# Nanobody design against PNPL.19

The target is PNPL.19, from Nocardiopsis.

Target sequence: MNSTVITSFGYRHPGGIPTNADLVVDLRHRLYNPPEDPKVRAAMVAATGLEEHVRAYVLATDGADEVISEILAAMDTLRAQKGRPLRVAIGCQGGRHRSVVIAAEVASATGATVVHRDVTLPVIR

Starting nanobody, numbered sequentially along the chain: EVQLVESGGGLVQTGDSLRLSCAASGSTSGIYIMAWFRQAPGKQRELVARVFSSGSTVYADFAKVRFTISRDTAKQTVYLQMSSLRPEDTAVYYCAVLARSRRYWGQGTQVTVSS

In silico complex, binder last:
């Protein structure tokens, strides 16, 4: 069992950056790709990154594979330096879409546990 | 190190189907994306489809309806099922994997679609 934990969160939520993180990934300015169609955009806002169509949309965004590759490389470096399981925090603005999808992919790739801190909380402006 | 071997290409007629295969060997434990690209004569190499370690898939617009990417994780093999082939699908098809920040390419397999 890999005891590394990856936490998704939203910067707008009052909890802030998860404490004791060995690595904090800031996606607020990465993978920003709102749907142009207002109906599609509204449906996306109502959904979360736990749903397949949101996952597919985020992963199709230009740069998604680079973001994941960068996180995996950073985790490899830190694990070698520390010699123990890591705590990784991955954040976007609301903690409901981008960070949820990317954290799940990184966890799948590494066998880590994923925790989605803010995915079920109300949307914060 | 990862080695990639493509197979399944060939000469077919418009409307036919083909299934491409790509087997990965070597240090495969770090592979998180397997993908197909293609390159037509005189054109740049372009993405056809990706499959992530989670099973999630991404397709280029031209491929969304007619092509299906799938992965056999136990065999570390990626497939591309191509249907309703058109002459504009004629290209060398390349398997690619992304492992630990490194991208590896196969030698390619030729697909030729006659009118």
């Amino acid at each position: 069992m890999n005891s590394t934990v990856i936490t998704s969160f939203g910067y707008r939520h009052p909890g802030g950056i998860p404490t004791n993180a060995d690595l904090v990934v800031d996606l607020r300015h990465r993978l920003y790709n709102p749907p142009e169609d207002p109906k599609v955009r509204a449906a996306m806002v109502a959904a979360t990154g736990l749903e397949e169509h949101v996952r597919a949309y985020v992963l199709a965004t230009d740069g998604a594979d680079e973001v994941i590759s960068e996180i995996l490389a950073a985790m490899d470096t830190l694990r070698a330096q520390k010699g123990r399981p890591l705590r990784v925090a991955i954040g976007c603005q609301g903690g409901r879409h981008r960070s949820v999808v990317i954290a799940a992919e990184v966890a799948s790739a590494t066998g880590a546990t994923v925790v989605h801190r803010d995915v079920t909380l109300p949307v914060i402006r | 190190e990862v080695q990639l071997v493509e197979s399944g290409g060939g000469l077919v007629q418009t409307g036919d189907s083909l299934r491409l295969s790509c087997a990965a060997s070597g240090s495969t434990s770090g592979i998180y994306i397997m993908a197909w690209f293609r390159q037509a004569p005189g054109k740049q190499r372009e993405l056809v489809a990706r499959v992530f370690s989670s099973g999630s898939t991404v397709y280029a617009d031209f491929a969304k309806v007619r092509f299906t990417i799938s992965r056999d994780t136990a065999k570390q093999t990626v497939y591309l099922q191509m249907s309703s082939l058109r002459p504009e699908d004629t290209a060398v098809y390349y398997c690619a994997v992304l492992a630990r920040s490194r991208r590896y390419w196969g030698q390619g397999t030729q697909v030729t679609v006659s009118s």

Every structure and outcome here is a computed prediction, not a measurement.

1. Would the nanobody change Y32->F tighten or loosen the grip on the target? Prediction: Tighten it greatly. This CDR1 ring keeps target I68 and L72 and trades A109 for S69, while binder S53 and R100 gain packing. Without its hydroxyl, the ring probably suits this largely nonpolar patch better. This candidate becomes the parent sequence, on which further changes build.

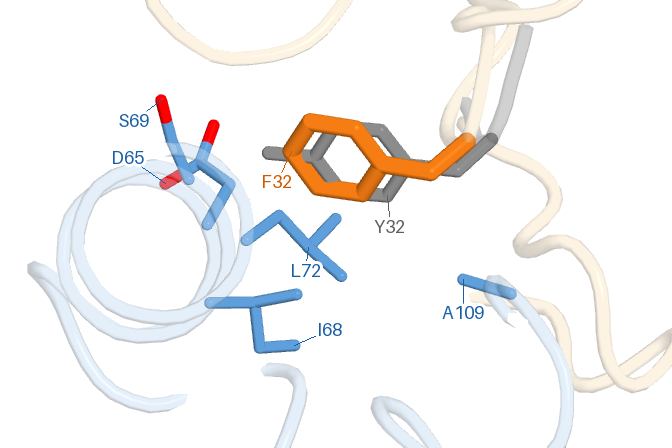
Y32->F, with the old side chain in gray, the new in orange, and target I68, S69, L72 and A109 in blue. Dashes in these pictures mark polar contacts in a single prediction; only those that persist from model to model count as bonds in the text.

2. Does F52->W help, hurt, or make no difference? Prediction: It hurts badly. The larger CDR2 ring adds target A64 and D65 to its contacts with L59, I68 and E105. However, binder S56 and S101 lose hydrogen bonds and R100 leaves target L72, suggesting that these surroundings accommodate tryptophan poorly.

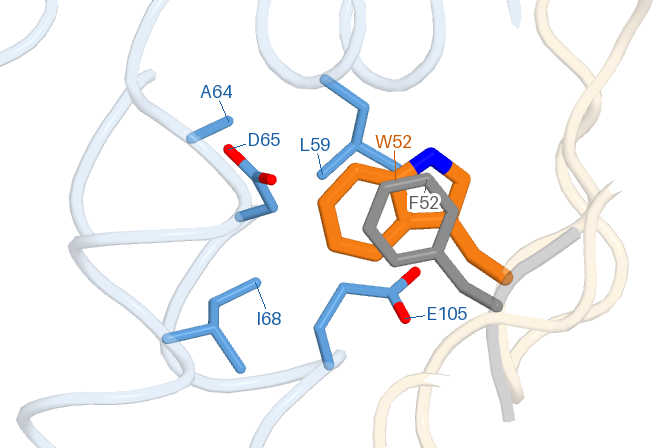
F52->W beside target L59, A64, D65, I68 and E105.

3. Does V58->N sacrifice binding strength? Prediction: Yes, a great deal. In CDR2, valine rests against target L59 and A60, whereas asparagine keeps only A60. Binder S56 also loses its hydrogen bond to target E105, and nothing new appears to compensate.

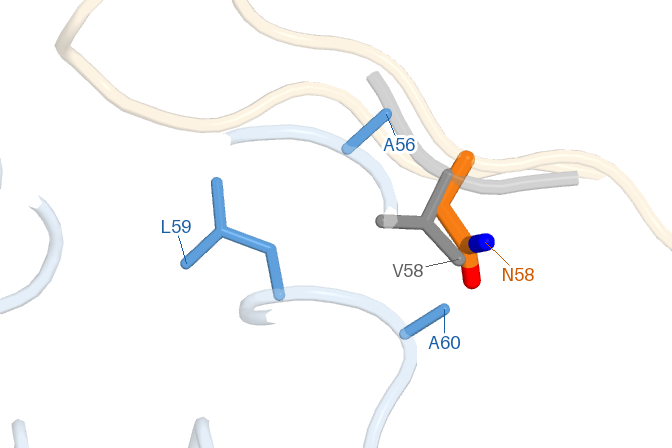
V58->N beside target A56, L59 and A60.

4. True or false: S53->H would boost affinity for the target. Prediction: True, affinity goes up. Histidine preserves this CDR2 position's packing against target S108 and A109 and adds hydrogen bonds to the side chain and backbone of S108. The backbone of binder S54 bonds there too, and these gains likely outweigh a lost bond from binder S101 to target S69. The change is carried forward.

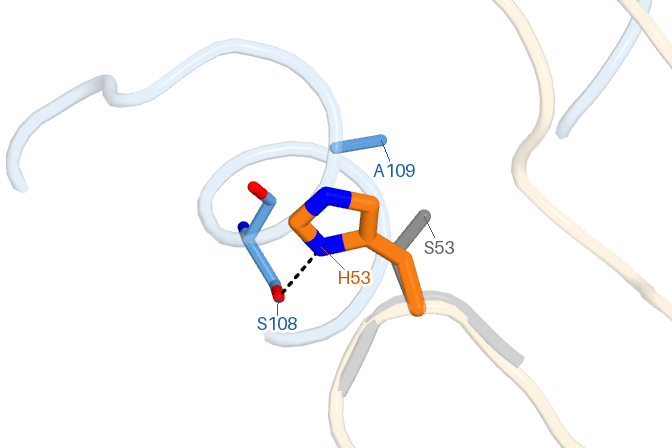
S53->H beside target S108 and A109.

5. With binder H53 in place, does V58->N weaken binding? Prediction: Yes, it does. Asparagine again gives up target L59 without gaining a partner, and binder S54 and S56 lose hydrogen bonds to target S108 and E105, respectively.

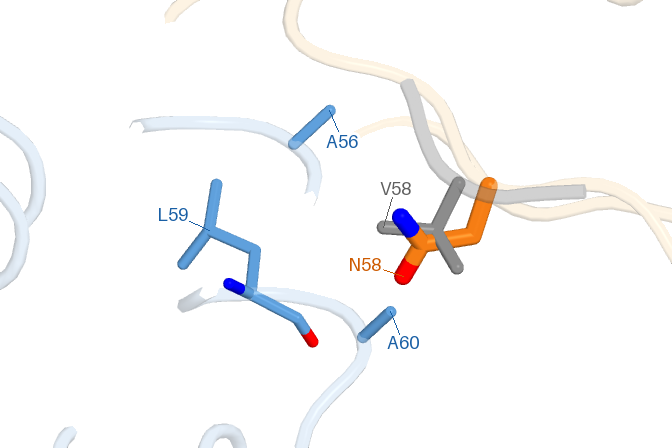
V58->N near target A56, L59 and A60.

6. What does S56->G do to binding? Prediction: It weakens binding sharply. This CDR2 serine hydrogen-bonds to target R55 and E105, while glycine merely grazes target R55 and L59. The missing hydroxyl is the likely cause, perhaps along with a floppier loop.

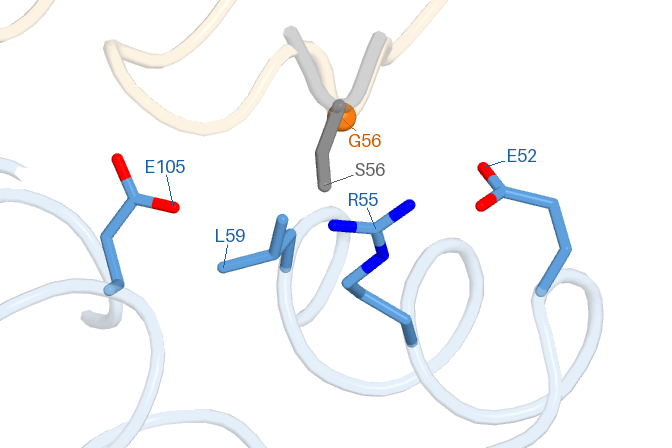
S56->G beside target E52, R55, L59 and E105.

7. Would R50->T/V58->I/S101->I/R103->M tighten or loosen the grip? Prediction: Loosen it greatly. In the parent sequence, R50 in CDR2 and R103 in CDR3 form salt bridges with target D65, while V58 lies against target L59 and A60 and S101 skims target S69. The candidate cannot be placed reliably on the target. Removing both positive charges may be responsible, but no single change can be blamed.

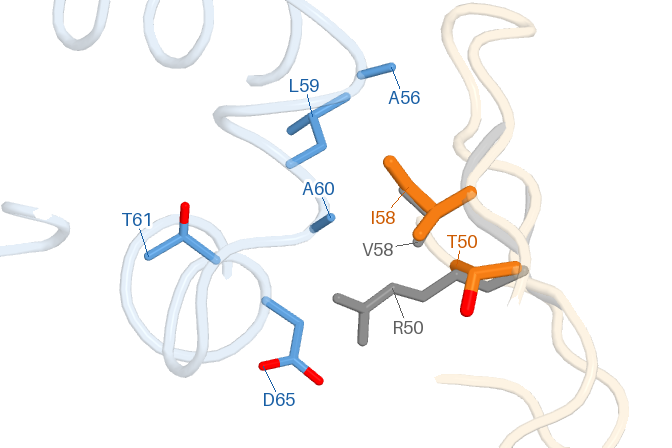
V58->I and R50->T, laid onto the earlier design's pose, near target L59, A60 and D65.

8. Is F52->K/T57->I/S101->G/R103->Y helpful, harmful, or neutral? Prediction: Very harmful. The changes remove the ring lying against target L59, I68 and E105 and one salt bridge to target D65; binder T57 and S101 have only glancing contacts to lose. No dependable binding arrangement emerges, so the ring and the charge are only suspects.

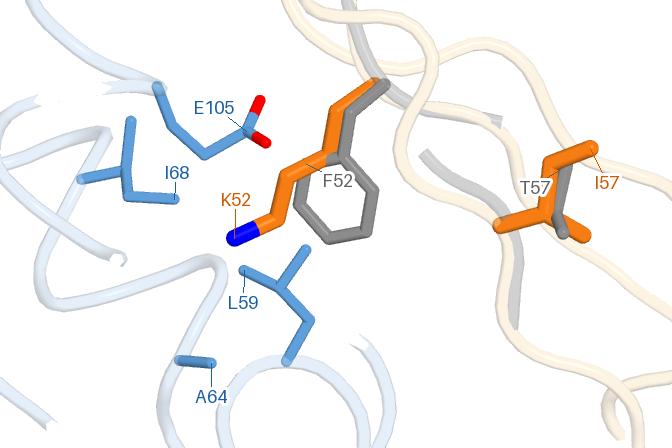
F52->K and T57->I, laid onto the earlier design's pose, near target L59, A64, I68 and E105.

9. Does V58->R cost binding strength? Prediction: Yes, heavily. Arginine still touches target A60 and adds a hydrogen bond to its backbone, but loses target L59. A long, charged side chain may fit this spot too poorly for the bond to pay off.

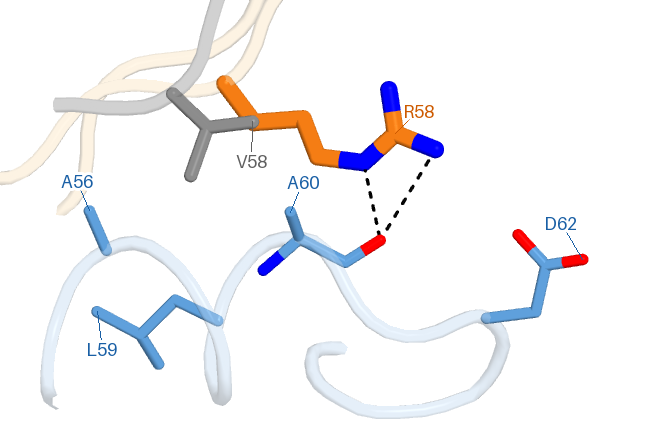
V58->R beside target A56, L59, A60 and D62.

10. True or false: H53->Y would raise affinity. Prediction: False; affinity goes down. Tyrosine still sits against target S108 and A109, but the hydrogen bonds from binder positions 53 and 54 to S108 disappear. Histidine's advantage thus seems to lie in its polar contacts more than its bulk.

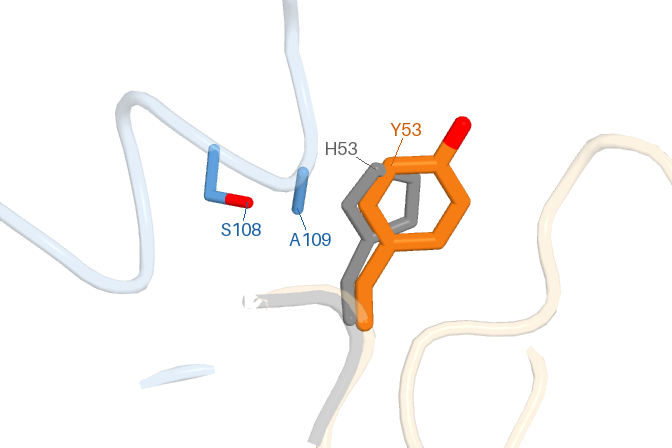
H53->Y beside target S108 and A109.

11. Does F32->S weaken binding? Prediction: Yes, severely. Phenylalanine covers target I68, S69 and L72, whereas serine only brushes target L72 and A109. Binder L98 and S101 gain contacts with target S69, apparently too little to replace the ring.

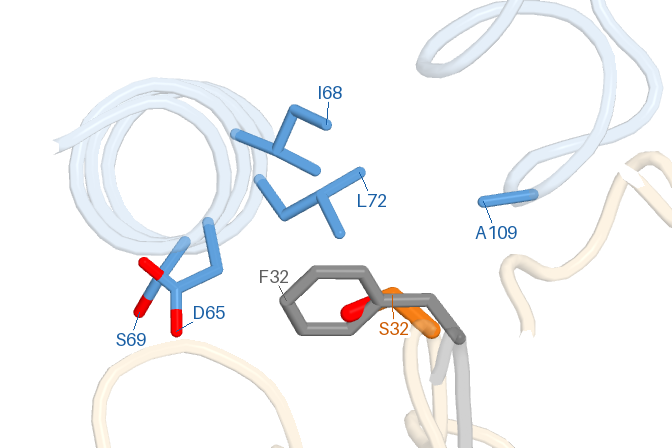
F32->S beside target I68, S69, L72 and A109.

12. What does F32->L do to binding? Prediction: It weakens binding greatly. Leucine holds target I68 but lets go of S69 and L72, and binder S54 loses its bond to target S108. Hydrophobicity alone seems insufficient without the reach of a broad, flat ring.

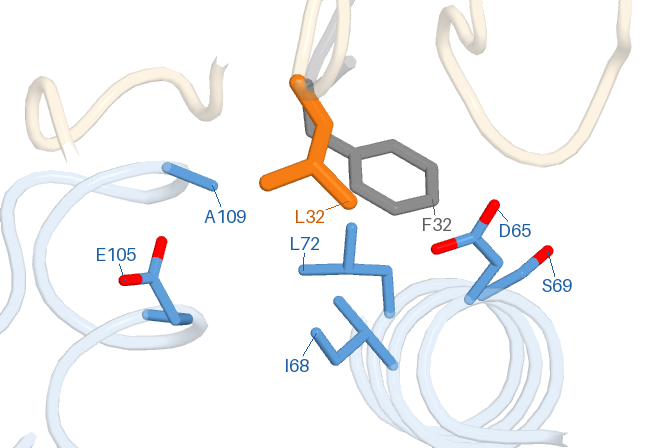
F32->L beside target I68, S69, L72 and A109.

13. Would R50->H tighten or loosen the grip? Prediction: Loosen it drastically. Arginine reaches both the backbone of target L59 and the charge of target D65. With histidine, the nanobody's placement becomes uncertain, plausibly because a shorter, mostly neutral side chain cannot provide the same anchoring.

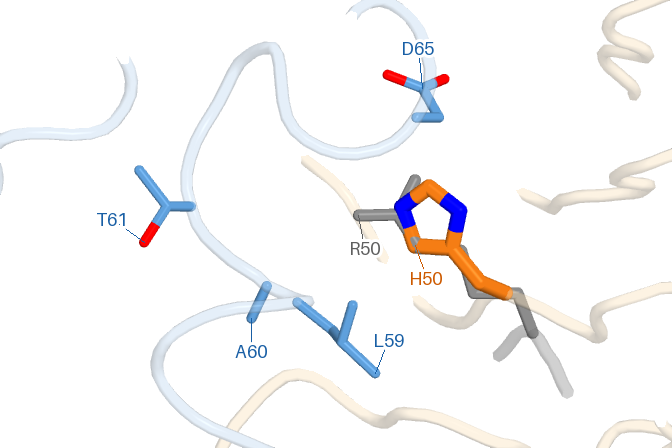
R50->H beside target L59, A60, T61 and D65.

14. Does I33->V/F52->W/V58->N/S101->T help, hurt, or make no difference? Prediction: It helps. Binder W52 adds packing against target A64 and D65. Binder N58 loses target L59 but now hydrogen-bonds to the backbone of target A56. In CDR1, V33 gives up isoleucine's contact with target D65, and in CDR3, T101 only skims target S69 and A73. Elsewhere, binder F32 reaches target D65, and the backbones of binder H53 and S54 bond to target E105. The R50 salt bridge is lost, as are the bonds from binder S54 and S56 to target S108 and E105, respectively. Since W52 and N58 each hurt alone in earlier parent sequences, their effects appear to depend on context. The smaller V33 may make room for tryptophan, but no candidate isolates that. All four changes enter the parent sequence.

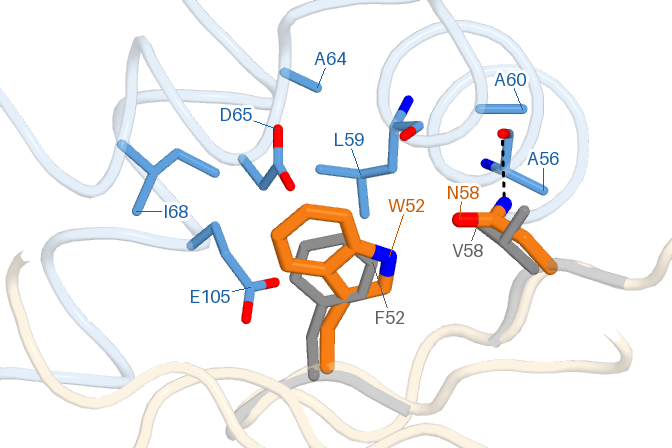
F52->W and V58->N beside target A56, L59, A60, A64, D65, I68 and E105.

15. Does R100->H sacrifice binding strength? Prediction: Yes, strength is lost. This CDR3 arginine lies along target L72 and D76 and forms a salt bridge with the latter. Histidine keeps the backbone bond to target S69 but offers D76 only a hydrogen bond, probably a poor exchange for charge and packing.

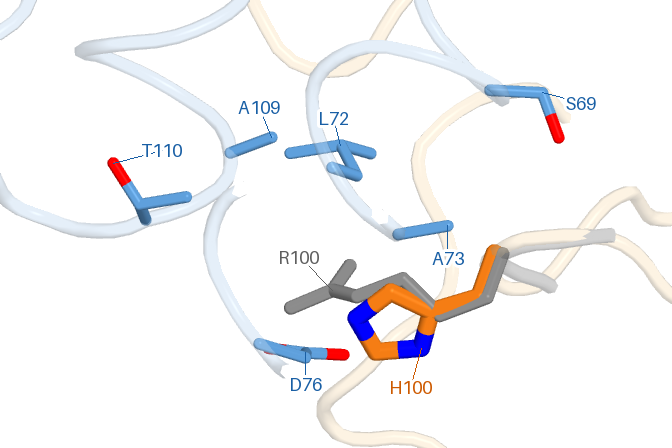
R100->H beside target S69, L72 and D76.

16. True or false: R100->K would boost affinity. Prediction: False; affinity falls. Lysine retains the salt bridge with target D76 but loses the packing against target L72, suggesting that charge alone is not enough.

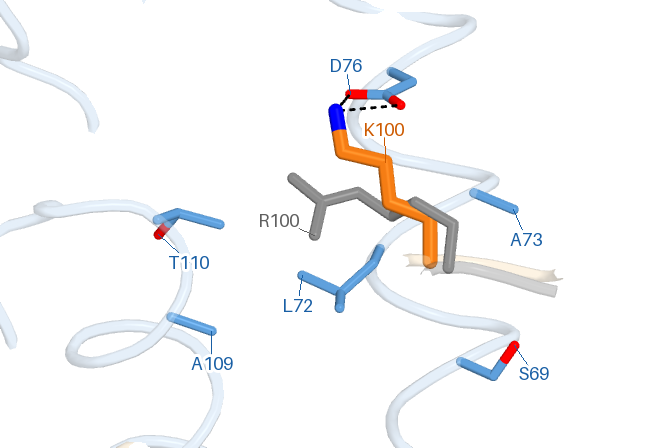
R100->K beside target S69, L72 and D76.

17. Does R100->Q weaken binding? Prediction: Yes, it does. Glutamine rests against target L72 and A73 but forms no salt bridge with D76. Of the residues tried here, only arginine supplies both that bridge and the L72 contact, which likely explains its advantage.

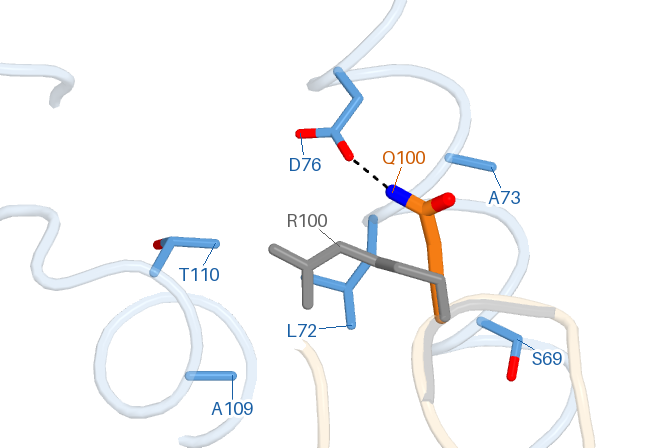
R100->Q beside target S69, L72, A73 and D76.

Candidate 14 is the best overall, carrying Y32->F/I33->V/F52->W/S53->H/V58->N/S101->T. It is predicted to bind far better than the starting nanobody, and its interface is modelled with confidence.

Final sequence: EVQLVESGGGLVQTGDSLRLSCAASGSTSGIFVMAWFRQAPGKQRELVARVWHSGSTNYADFAKVRFTISRDTAKQTVYLQMSSLRPEDTAVYYCAVLARTRRYWGQGTQVTVSS

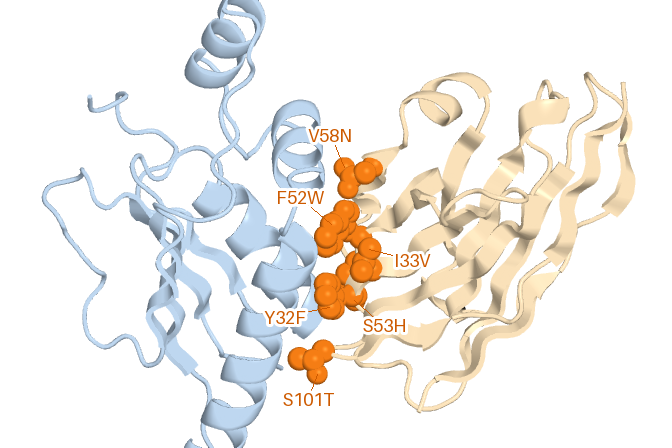
The final complex, with the target in pale blue, the binder in pale orange, and side chains that differ from the start as orange spheres.

What does this target want from a binder? The predictions favor aromatic rings on its helical face: phenylalanine at binder position 32 against target I68 and L72, and a ring at 52 against target L59 and I68. Around these, they favor hydrogen bonds from histidine at 53 to target S108, and from serines at 54 and 56 to the charged patch of target E52, R55 and E105. Arginines complete the modelled interface, with binder R50 on the backbone of target L59, R100 on target L72 and D76, and R103, never changed alone, on target D65.

The predictions disfavor shrinking F32 or adding a hydroxyl to it, stripping the hydrogen-bonding groups from H53 or S56, replacing R50 or R100, and putting arginine at binder position 58. Tryptophan at 52 and asparagine at 58 are favored only as a set with V33 and T101, so a change that fares poorly alone can still be worth testing in combination.